Student: The target is the bacterial large ribosomal subunit protein uL23: MAKSAYFEDIIMEPLLTEATWRLMEDNKYAFKVAFTANKIQIKRAVEGLFKVKVEKVWTANLKGKPRRERLTQMHGRTKRWRKAIVKLAPGNKIELVSSG
The starting design is an antibody Fv, numbered sequentially along each chain: VH: EVQLVQSGAEVKKPGESLKISCKGSGYTFTWYLIGWVRQMPGKGLEWMGIIFPGSSVSRYSPSFQGQVTISADKSITTAYLQWSSLKASDTAMYYCARRGLSGFSENIHWGQGTLVTVSS VL: DIVMTQTPLSSPVTLGQPASISCRSSQSLLYKNGIIRLYWLQQRPGQPPRLLIYEGSKRASGVPDRFSGSGAGTDFTLKISRVEAEDVGVYYCMQSRPKLSTFGGGTKVEIK

In silico complex, binder last:
Amino acid sequence: MAKSAYFEDIIMEPLLTEATWRLMEDNKYAFKVAFTANKIQIKRAVEGLFKVKVEKVWTANLKGKPRRERLTQMHGRTKRWRKAIVKLAPGNKIELVSSG
Amino acid sequence: EVQLVQSGAEVKKPGESLKISCKGSGYTFTWYLIGWVRQMPGKGLEWMGIIFPGSSVSRYSPSFQGQVTISADKSITTAYLQWSSLKASDTAMYYCARRGLSGFSENIHWGQGTLVTVSS
Amino acid sequence: DIVMTQTPLSSPVTLGQPASISCRSSQSLLYKNGIIRLYWLQQRPGQPPRLLIYEGSKRASGVPDRFSGSGAGTDFTLKISRVEAEDVGVYYCMQSRPKLSTFGGGTKVEIK
């Protein structure tokens, strides 16, 4: 029970783009995850939240968008974020459930 | 419980604009797809398109691409179907439906329908 | 798009007798995870659609056991073992790919 709250800290939201829709045809699911999460933590979080077996995890860190702070004229970027793609073992599926 | 409540019946003239709504409750709105289904009088069901409100990613059935706009306002958990210029052939019952992202399980729920009548 | 073809278009049936509805998809609905992405829906007169069967053969909550779904790959069947008056309506198969779903043309079940 306490581990569910921990897992929700790691798996933040599903990512749905044209590319990630194609991944679902291959039993692969994309998520925005905590920036500091490693593959083992992500695997455990997905398995715990969705009651599935994860076969493989891929991660990528994404750059923020460039921007300029108008008040200071300094250059910077929006927040970096981490993407995870998980492949489920055969016979496993993810259907997102409402927390409500 | 999951509920989808649609706006009321509409009687319109050709050329008028229209925006109908579908308010979801009892679930996390941004984790599911919302789609719109048309049923012409005496005809079957046909998907018009879907939207994922969490990212505003949408996809239209080819025969509806460019004919309608599907949108969502996640702050009030509401999806919309919109015409810029109605035609008499748009007379139909319109359902919204909630669906899971992957298309499994019994995660499909329906609104009550909105009857749109377009006549001179 | 995956084309869903239903037969028959109309199925008049004597009360208490079985009914059988066929659905064929233009592509396999058995996906890599081993699960079939097929729904059966019921639309009673004047009502919105109602889910009967998901994943090809699983009954949704509250659906009587006289309804059963079967099939594999591209050929699917919905059976009603003993038709009751409340079963009058139009039945649709629907494939449920992650992007867009498509419906079959519908089968009207009516009491003769």
How does it sit?

Tutor: Heavy-chain W31, F52 and L101 cover a nonpolar patch that includes target P14, L16 and M24, while heavy-chain I50 and V57 lie against target W21. CDR-H3 follows the target loop from K93 to E95, and the light chain forms salt bridges with target E18, E25, D26 and K93. All the structures and effects on binding we discuss come from computation, not experiment.

Student: Heavy-chain V57 touches target W21, and the backbone of heavy-chain G103 hydrogen-bonds to target E95. What does V57N+G103N do?

Tutor: The modelled interaction gets weaker, and the mutant cannot be placed reliably. Either losing a nonpolar contact or restricting a flexible glycine could be responsible.

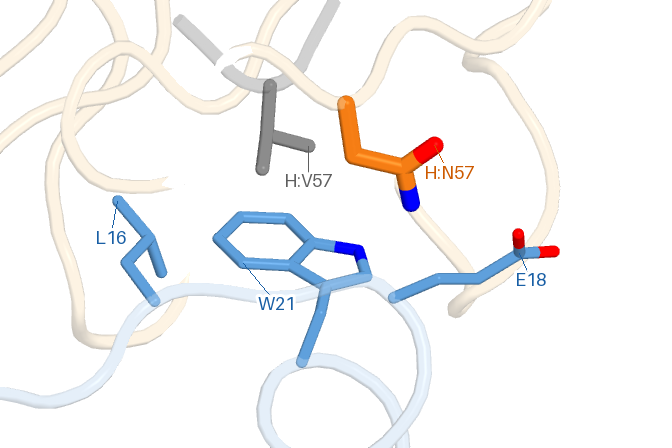
Heavy-chain V57N near target L16, E18 and W21, with the old side chain gray, the new one orange and target residues blue. These views use one predicted model apiece and draw its polar contacts as dashes; only those that persist from model to model count as bonds in the text.

Student: Heavy-chain F52 rests on target L16. How does F52W fare?

Tutor: It is computed to be favorable and enters the working design. The tryptophan reaches target P14 as well as L16, which may help in this setting. Elsewhere, heavy-chain S102 gains a hydrogen bond to target Y29, while light-chain R37 loses its salt bridge to target E25.

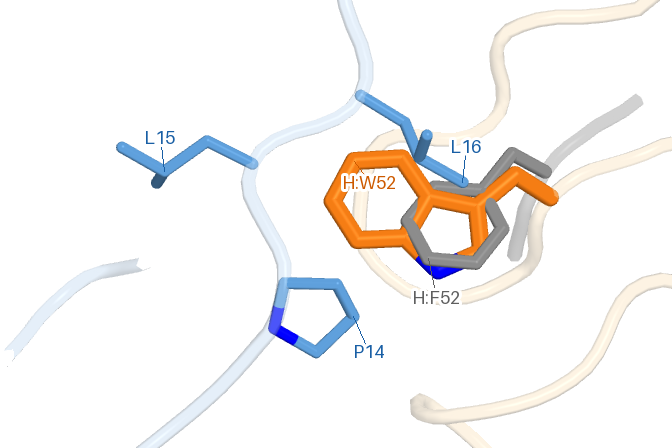
Heavy-chain F52W beside target P14, L15 and L16.

Student: Light-chain I35 contacts target G91, N92 and K93, while light-chain K99 pairs with target E18 and touches W21. What about I35Y+K99S?

Tutor: That pair is computed to be unfavorable. The tyrosine keeps only target K93 and the serine only target W21. Reduced loop coverage and the missing salt bridge are both plausible causes.

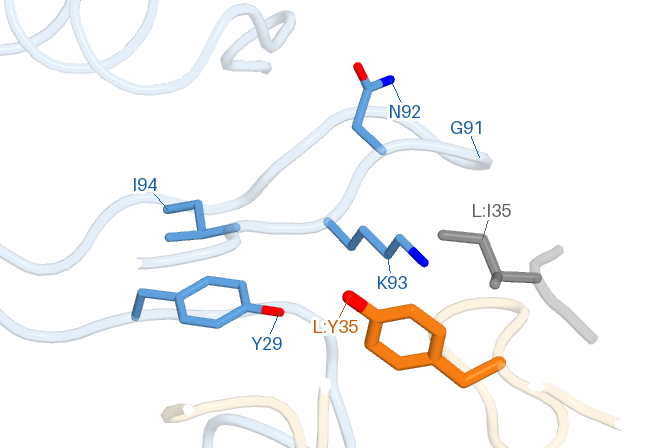
Light-chain I35Y with target Y29, G91, N92, K93 and I94.

Student: Suppose heavy-chain G103, with its backbone bond to target E95, changes alone, as G103D?

Tutor: The modelled interaction gets much weaker, with no dependable arrangement of the complex. Aspartate may repel target E95, but since the mutant carrying asparagine also suffers, the loop may simply need glycine.

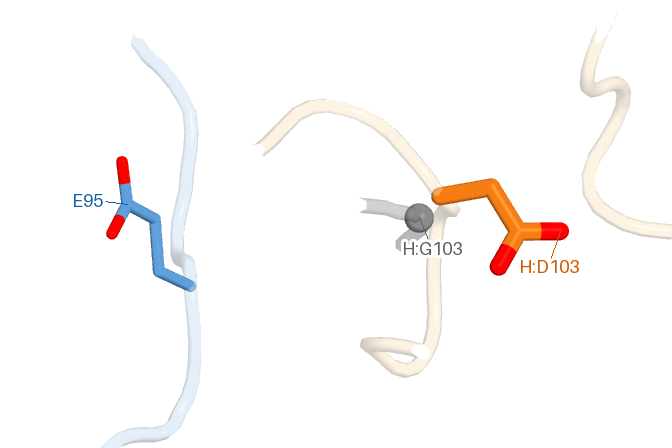
Heavy-chain G103D next to target E95.

Student: Heavy-chain S105 also lies against target E95. What happens with S105E?

Tutor: This replacement is computed to be unfavorable. The glutamate finds no lasting contact, perhaps because the two acids repel. Heavy-chain N107 picks up a hydrogen bond to target E95, but heavy-chain S102 loses its bond to target Y29.

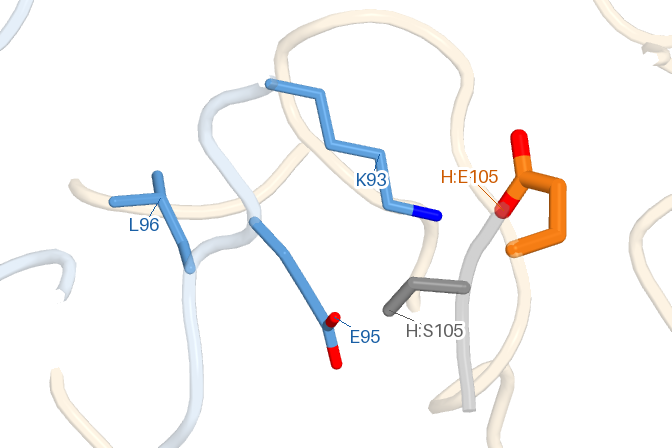
Heavy-chain S105E with target K93, E95 and L96.

Student: Heavy-chain L33 touches target L16 and W21. Light-chain N33 meets target N27 and shares a backbone hydrogen bond with target G91. What comes of heavy-chain L33F + light-chain N33D?

Tutor: The modelled interaction gets much stronger, and the working design takes both. Each keeps the same partners, while heavy-chain L101 and S102 gain packing against target I94. Phenylalanine may fill the nonpolar space better, and aspartate may complement nearby target K93, but neither can be credited alone.

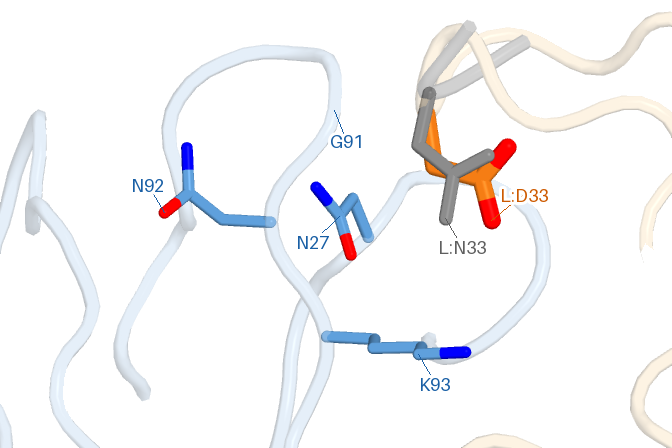
Light-chain N33D among target N27, G91, N92 and K93.

Student: Light-chain G34 only grazes target G91. And G34F?

Tutor: It is computed to be strongly unfavorable. The ring reaches target P90, so the contacts do not explain the loss. Possibly CDR-L1 needs a backbone shape that glycine adopts more easily.

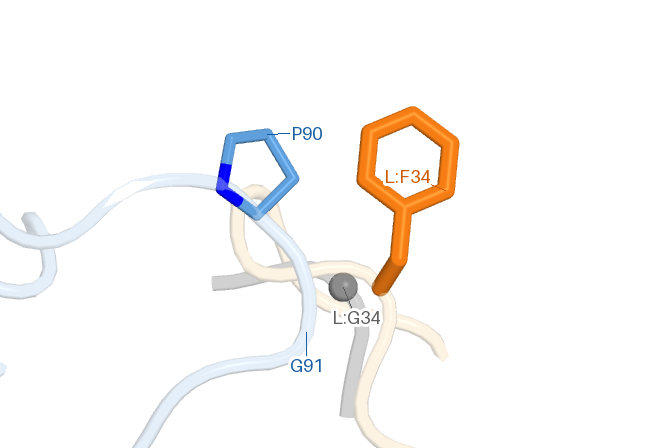
Light-chain G34F beside target P90 and G91.

Student: Heavy-chain Y32 leans on target L96, and heavy-chain L101 nestles among target P14, M24, Y29, F31 and I94. What does Y32W+L101P give?

Tutor: A much weaker modelled interaction, and no trustworthy placement. Proline could distort CDR-H3 and leave the pocket underfilled, though the bulkier tryptophan may contribute.

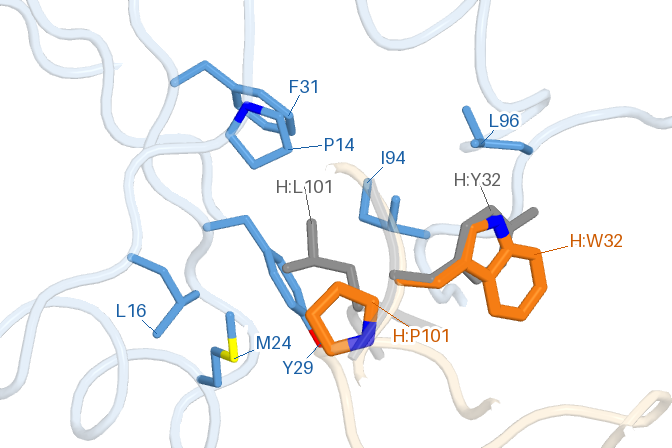
Heavy-chain Y32W+L101P laid onto the earlier design's pose, with target P14, L16, M24, Y29, F31, I94 and L96.

Student: Heavy-chain G100 has no consistent target contact, and light-chain K99 now rests against target E25. How about heavy-chain G100S + light-chain K99S?

Tutor: The modelled interaction is essentially unchanged, so the working design stays. Heavy-chain S100 brushes target I94 and E95, light-chain S99 skims target W21 and E25, and light-chain Y31 gains a hydrogen bond to target E25. Both replacements may be mild, or their effects may cancel.

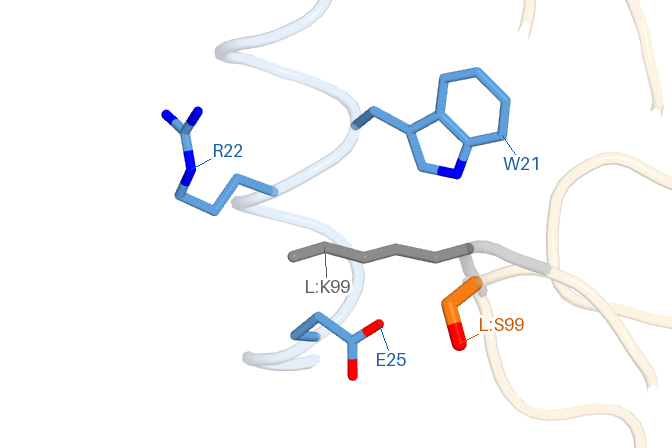
Light-chain K99S near target W21, R22 and E25.

Student: And if that lysine beside target E25 is replaced alone, as light-chain K99V?

Tutor: Then the modelled interaction gets weaker. Valine contacts target W21 instead, and heavy-chain S105 loses touch with target E95. A branched nonpolar residue may suit this charged edge less well than a polar one.

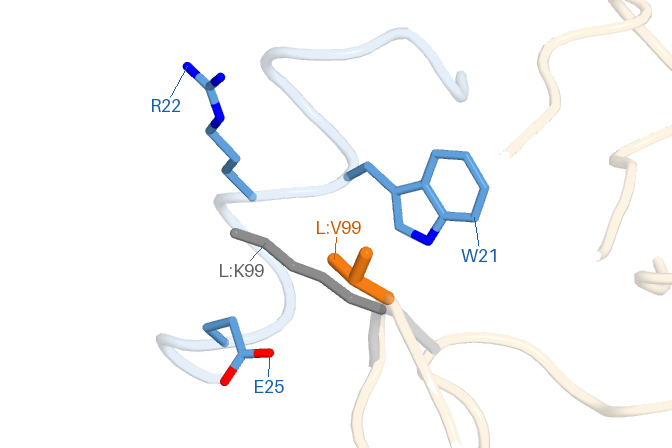
Light-chain K99V near target W21, R22 and E25.

Student: Light-chain E55 forms a salt bridge with target K93. What is the effect of E55V?

Tutor: Valine there is computed to be highly unfavorable, and the complex has no reliable geometry. The likely reason is that target K93 loses its countercharge.

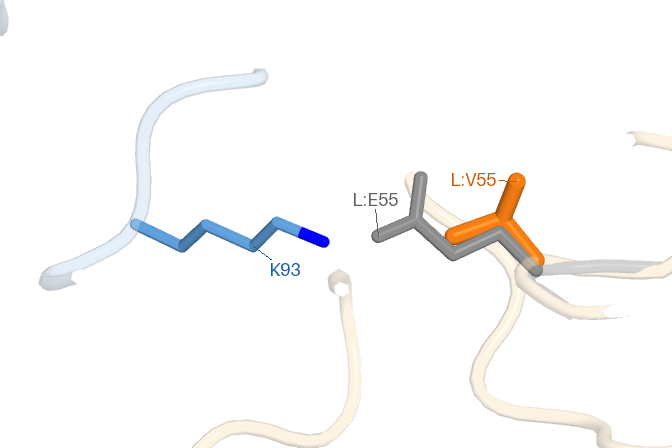
Light-chain E55V laid onto the earlier design's pose, with target K93.

Student: Heavy-chain F33 contacts target L16 and W21, and light-chain D33 contacts target N27 and G91. What about heavy-chain F33I + light-chain D33I?

Tutor: The modelled interaction gets far weaker, leaving the new contacts uncertain. An aromatic ring and a charge disappear together, and either loss could matter.

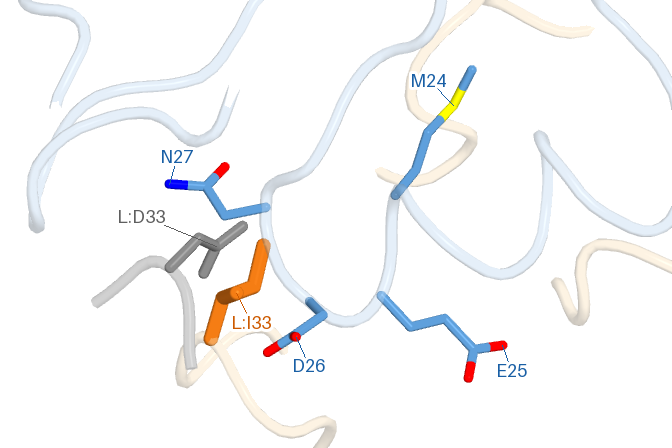
Light-chain D33I with target M24, E25, D26 and N27.

Student: Take heavy-chain L101, in its pocket around target M24 and Y29, and light-chain E55, paired with target K93. How does heavy-chain L101N + light-chain E55D do?

Tutor: It is computed to be very unfavorable, with no convincing fit to the target. Asparagine brings a polar amide to a nonpolar pocket, and aspartate may be too short to reach the lysine. Their shares cannot be separated.

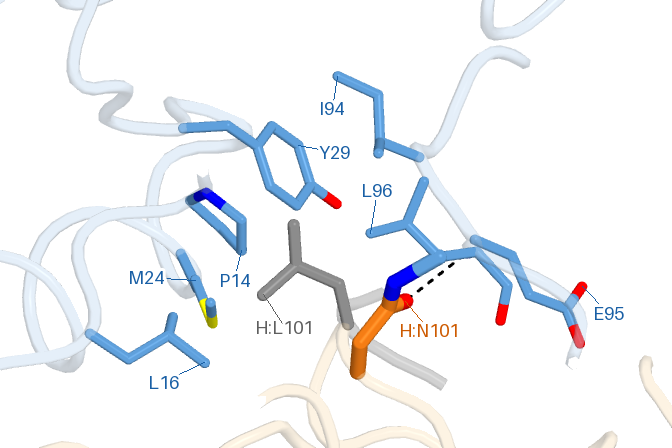
Heavy-chain L101N with target P14, L16, M24, Y29, I94, E95 and L96.

Student: With the same pocket leucine, and the aspartate by target N27 and G91, what follows from heavy-chain L101F + light-chain D33N?

Tutor: Here the modelled interaction gets much weaker. Phenylalanine trades target F31 for L96, and heavy-chain S102 loses its hydrogen bond to target Y29 and its packing against target K93 and I94. The ring may crowd its neighbor. Asparagine keeps the aspartate's contacts, but the missing charge could also count.

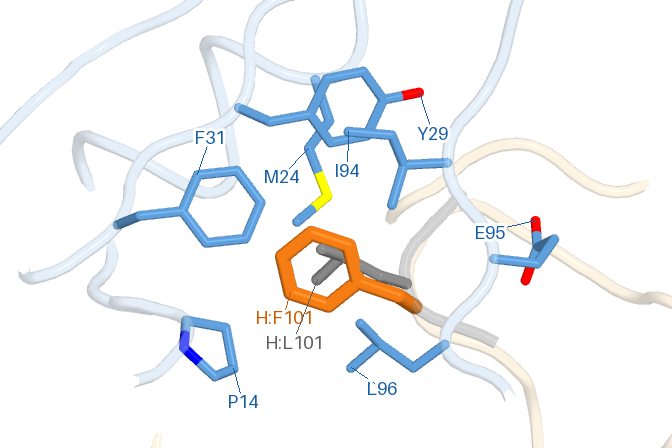
Heavy-chain L101F with target P14, M24, Y29, F31, I94, E95 and L96.

Student: Heavy-chain S58 hardly reaches target E18 and W21. Heavy-chain S102 fits against target Y29, K93 and I94, hydrogen-bonding to Y29 and the I94 backbone. What does S58W+S102M do?

Tutor: Together they are computed to be strongly unfavorable. Tryptophan makes no stable contact, and methionine touches target M24 and Y29 without either hydrogen bond. Heavy-chain W31 and L101 also lose some packing. This suggests that the serine's site prefers something small and polar, although the tryptophan may share the blame.

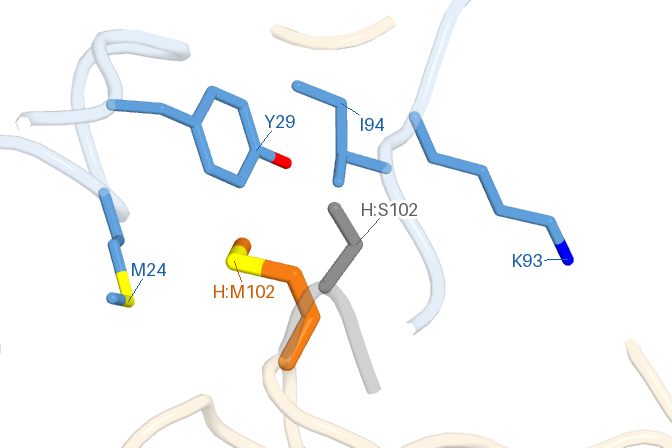
Heavy-chain S102M among target M24, Y29, K93 and I94.

Student: Light-chain K32 makes a salt bridge with target D26. What about K32G?

Tutor: The modelled interaction gets weaker. Glycine holds no contact with the target, so the lost charge pair is the probable cause.

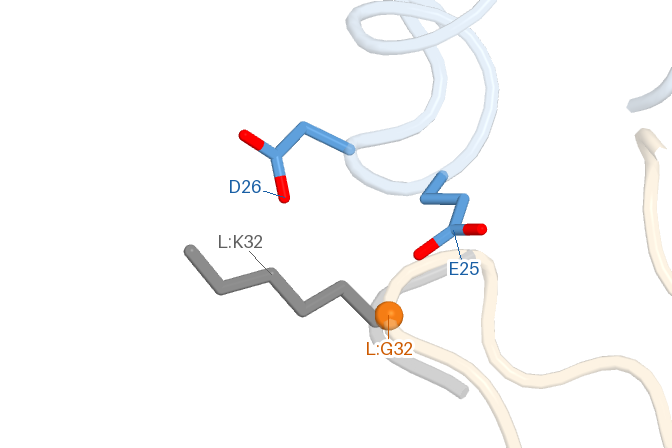
Light-chain K32G beside target E25 and D26.

Student: Heavy-chain W52 covers target P14 and L16. What happens with W52F, which restores the starting residue?

Tutor: It is computed to be favorable and is carried forward. Phenylalanine now reaches both target residues, while heavy-chain L101 loses contact with target F31. These contacts do not explain the gain. The preferred ring may depend on its surroundings, which now include heavy-chain F33, also on target L16.

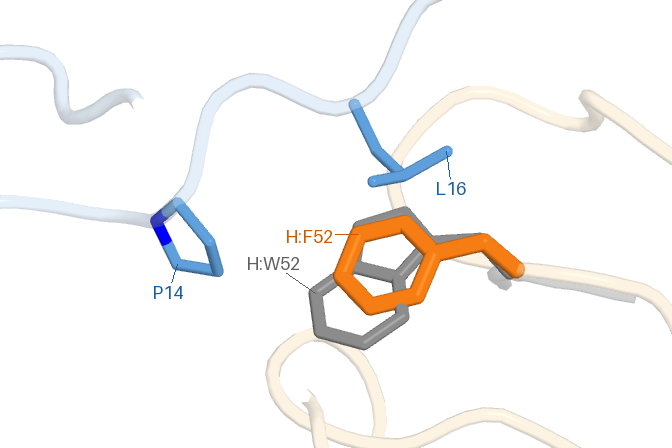
Heavy-chain W52F beside target P14 and L16.

Student: Which design comes out best overall?

Tutor: The one differing from the start only by heavy-chain L33F + light-chain N33D, with a much stronger modelled interaction and a confidently predicted interface: VH: EVQLVQSGAEVKKPGESLKISCKGSGYTFTWYFIGWVRQMPGKGLEWMGIIFPGSSVSRYSPSFQGQVTISADKSITTAYLQWSSLKASDTAMYYCARRGLSGFSENIHWGQGTLVTVSS VL: DIVMTQTPLSSPVTLGQPASISCRSSQSLLYKDGIIRLYWLQQRPGQPPRLLIYEGSKRASGVPDRFSGSGAGTDFTLKISRVEAEDVGVYYCMQSRPKLSTFGGGTKVEIK

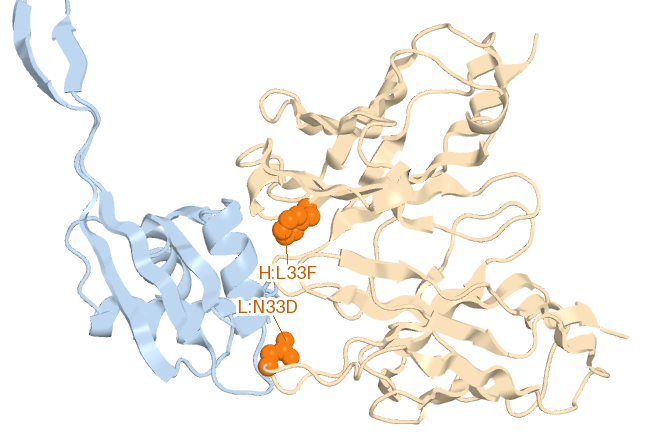
The whole final complex, with the target pale blue, the binder pale orange and side chains that differ from the start as orange spheres.

Student: So what does this target want from a binder?

Tutor: The predictions favor a nonpolar center, with phenylalanines at heavy-chain 33 and 52 over target P14, L16 and W21, and leucine at heavy-chain 101 against target M24, Y29 and I94. Beside it, they favor a small hydrogen-bonding serine at heavy-chain 102. Around the edge, they favor light-chain E55 opposite target K93, light-chain K32 opposite target D26, and aspartate at light-chain 33. The preferences at heavy-chain 33, 101 and 102 and light-chain 33 rest on paired replacements, so they are less certain.

They disfavor removing those salt bridges, placing acids at heavy-chain 103 or 105 near target E95, and putting valine at light-chain 99. Glycine is preferred to the alternatives tried at heavy-chain 103 and light-chain 34, even where a larger side chain adds a contact.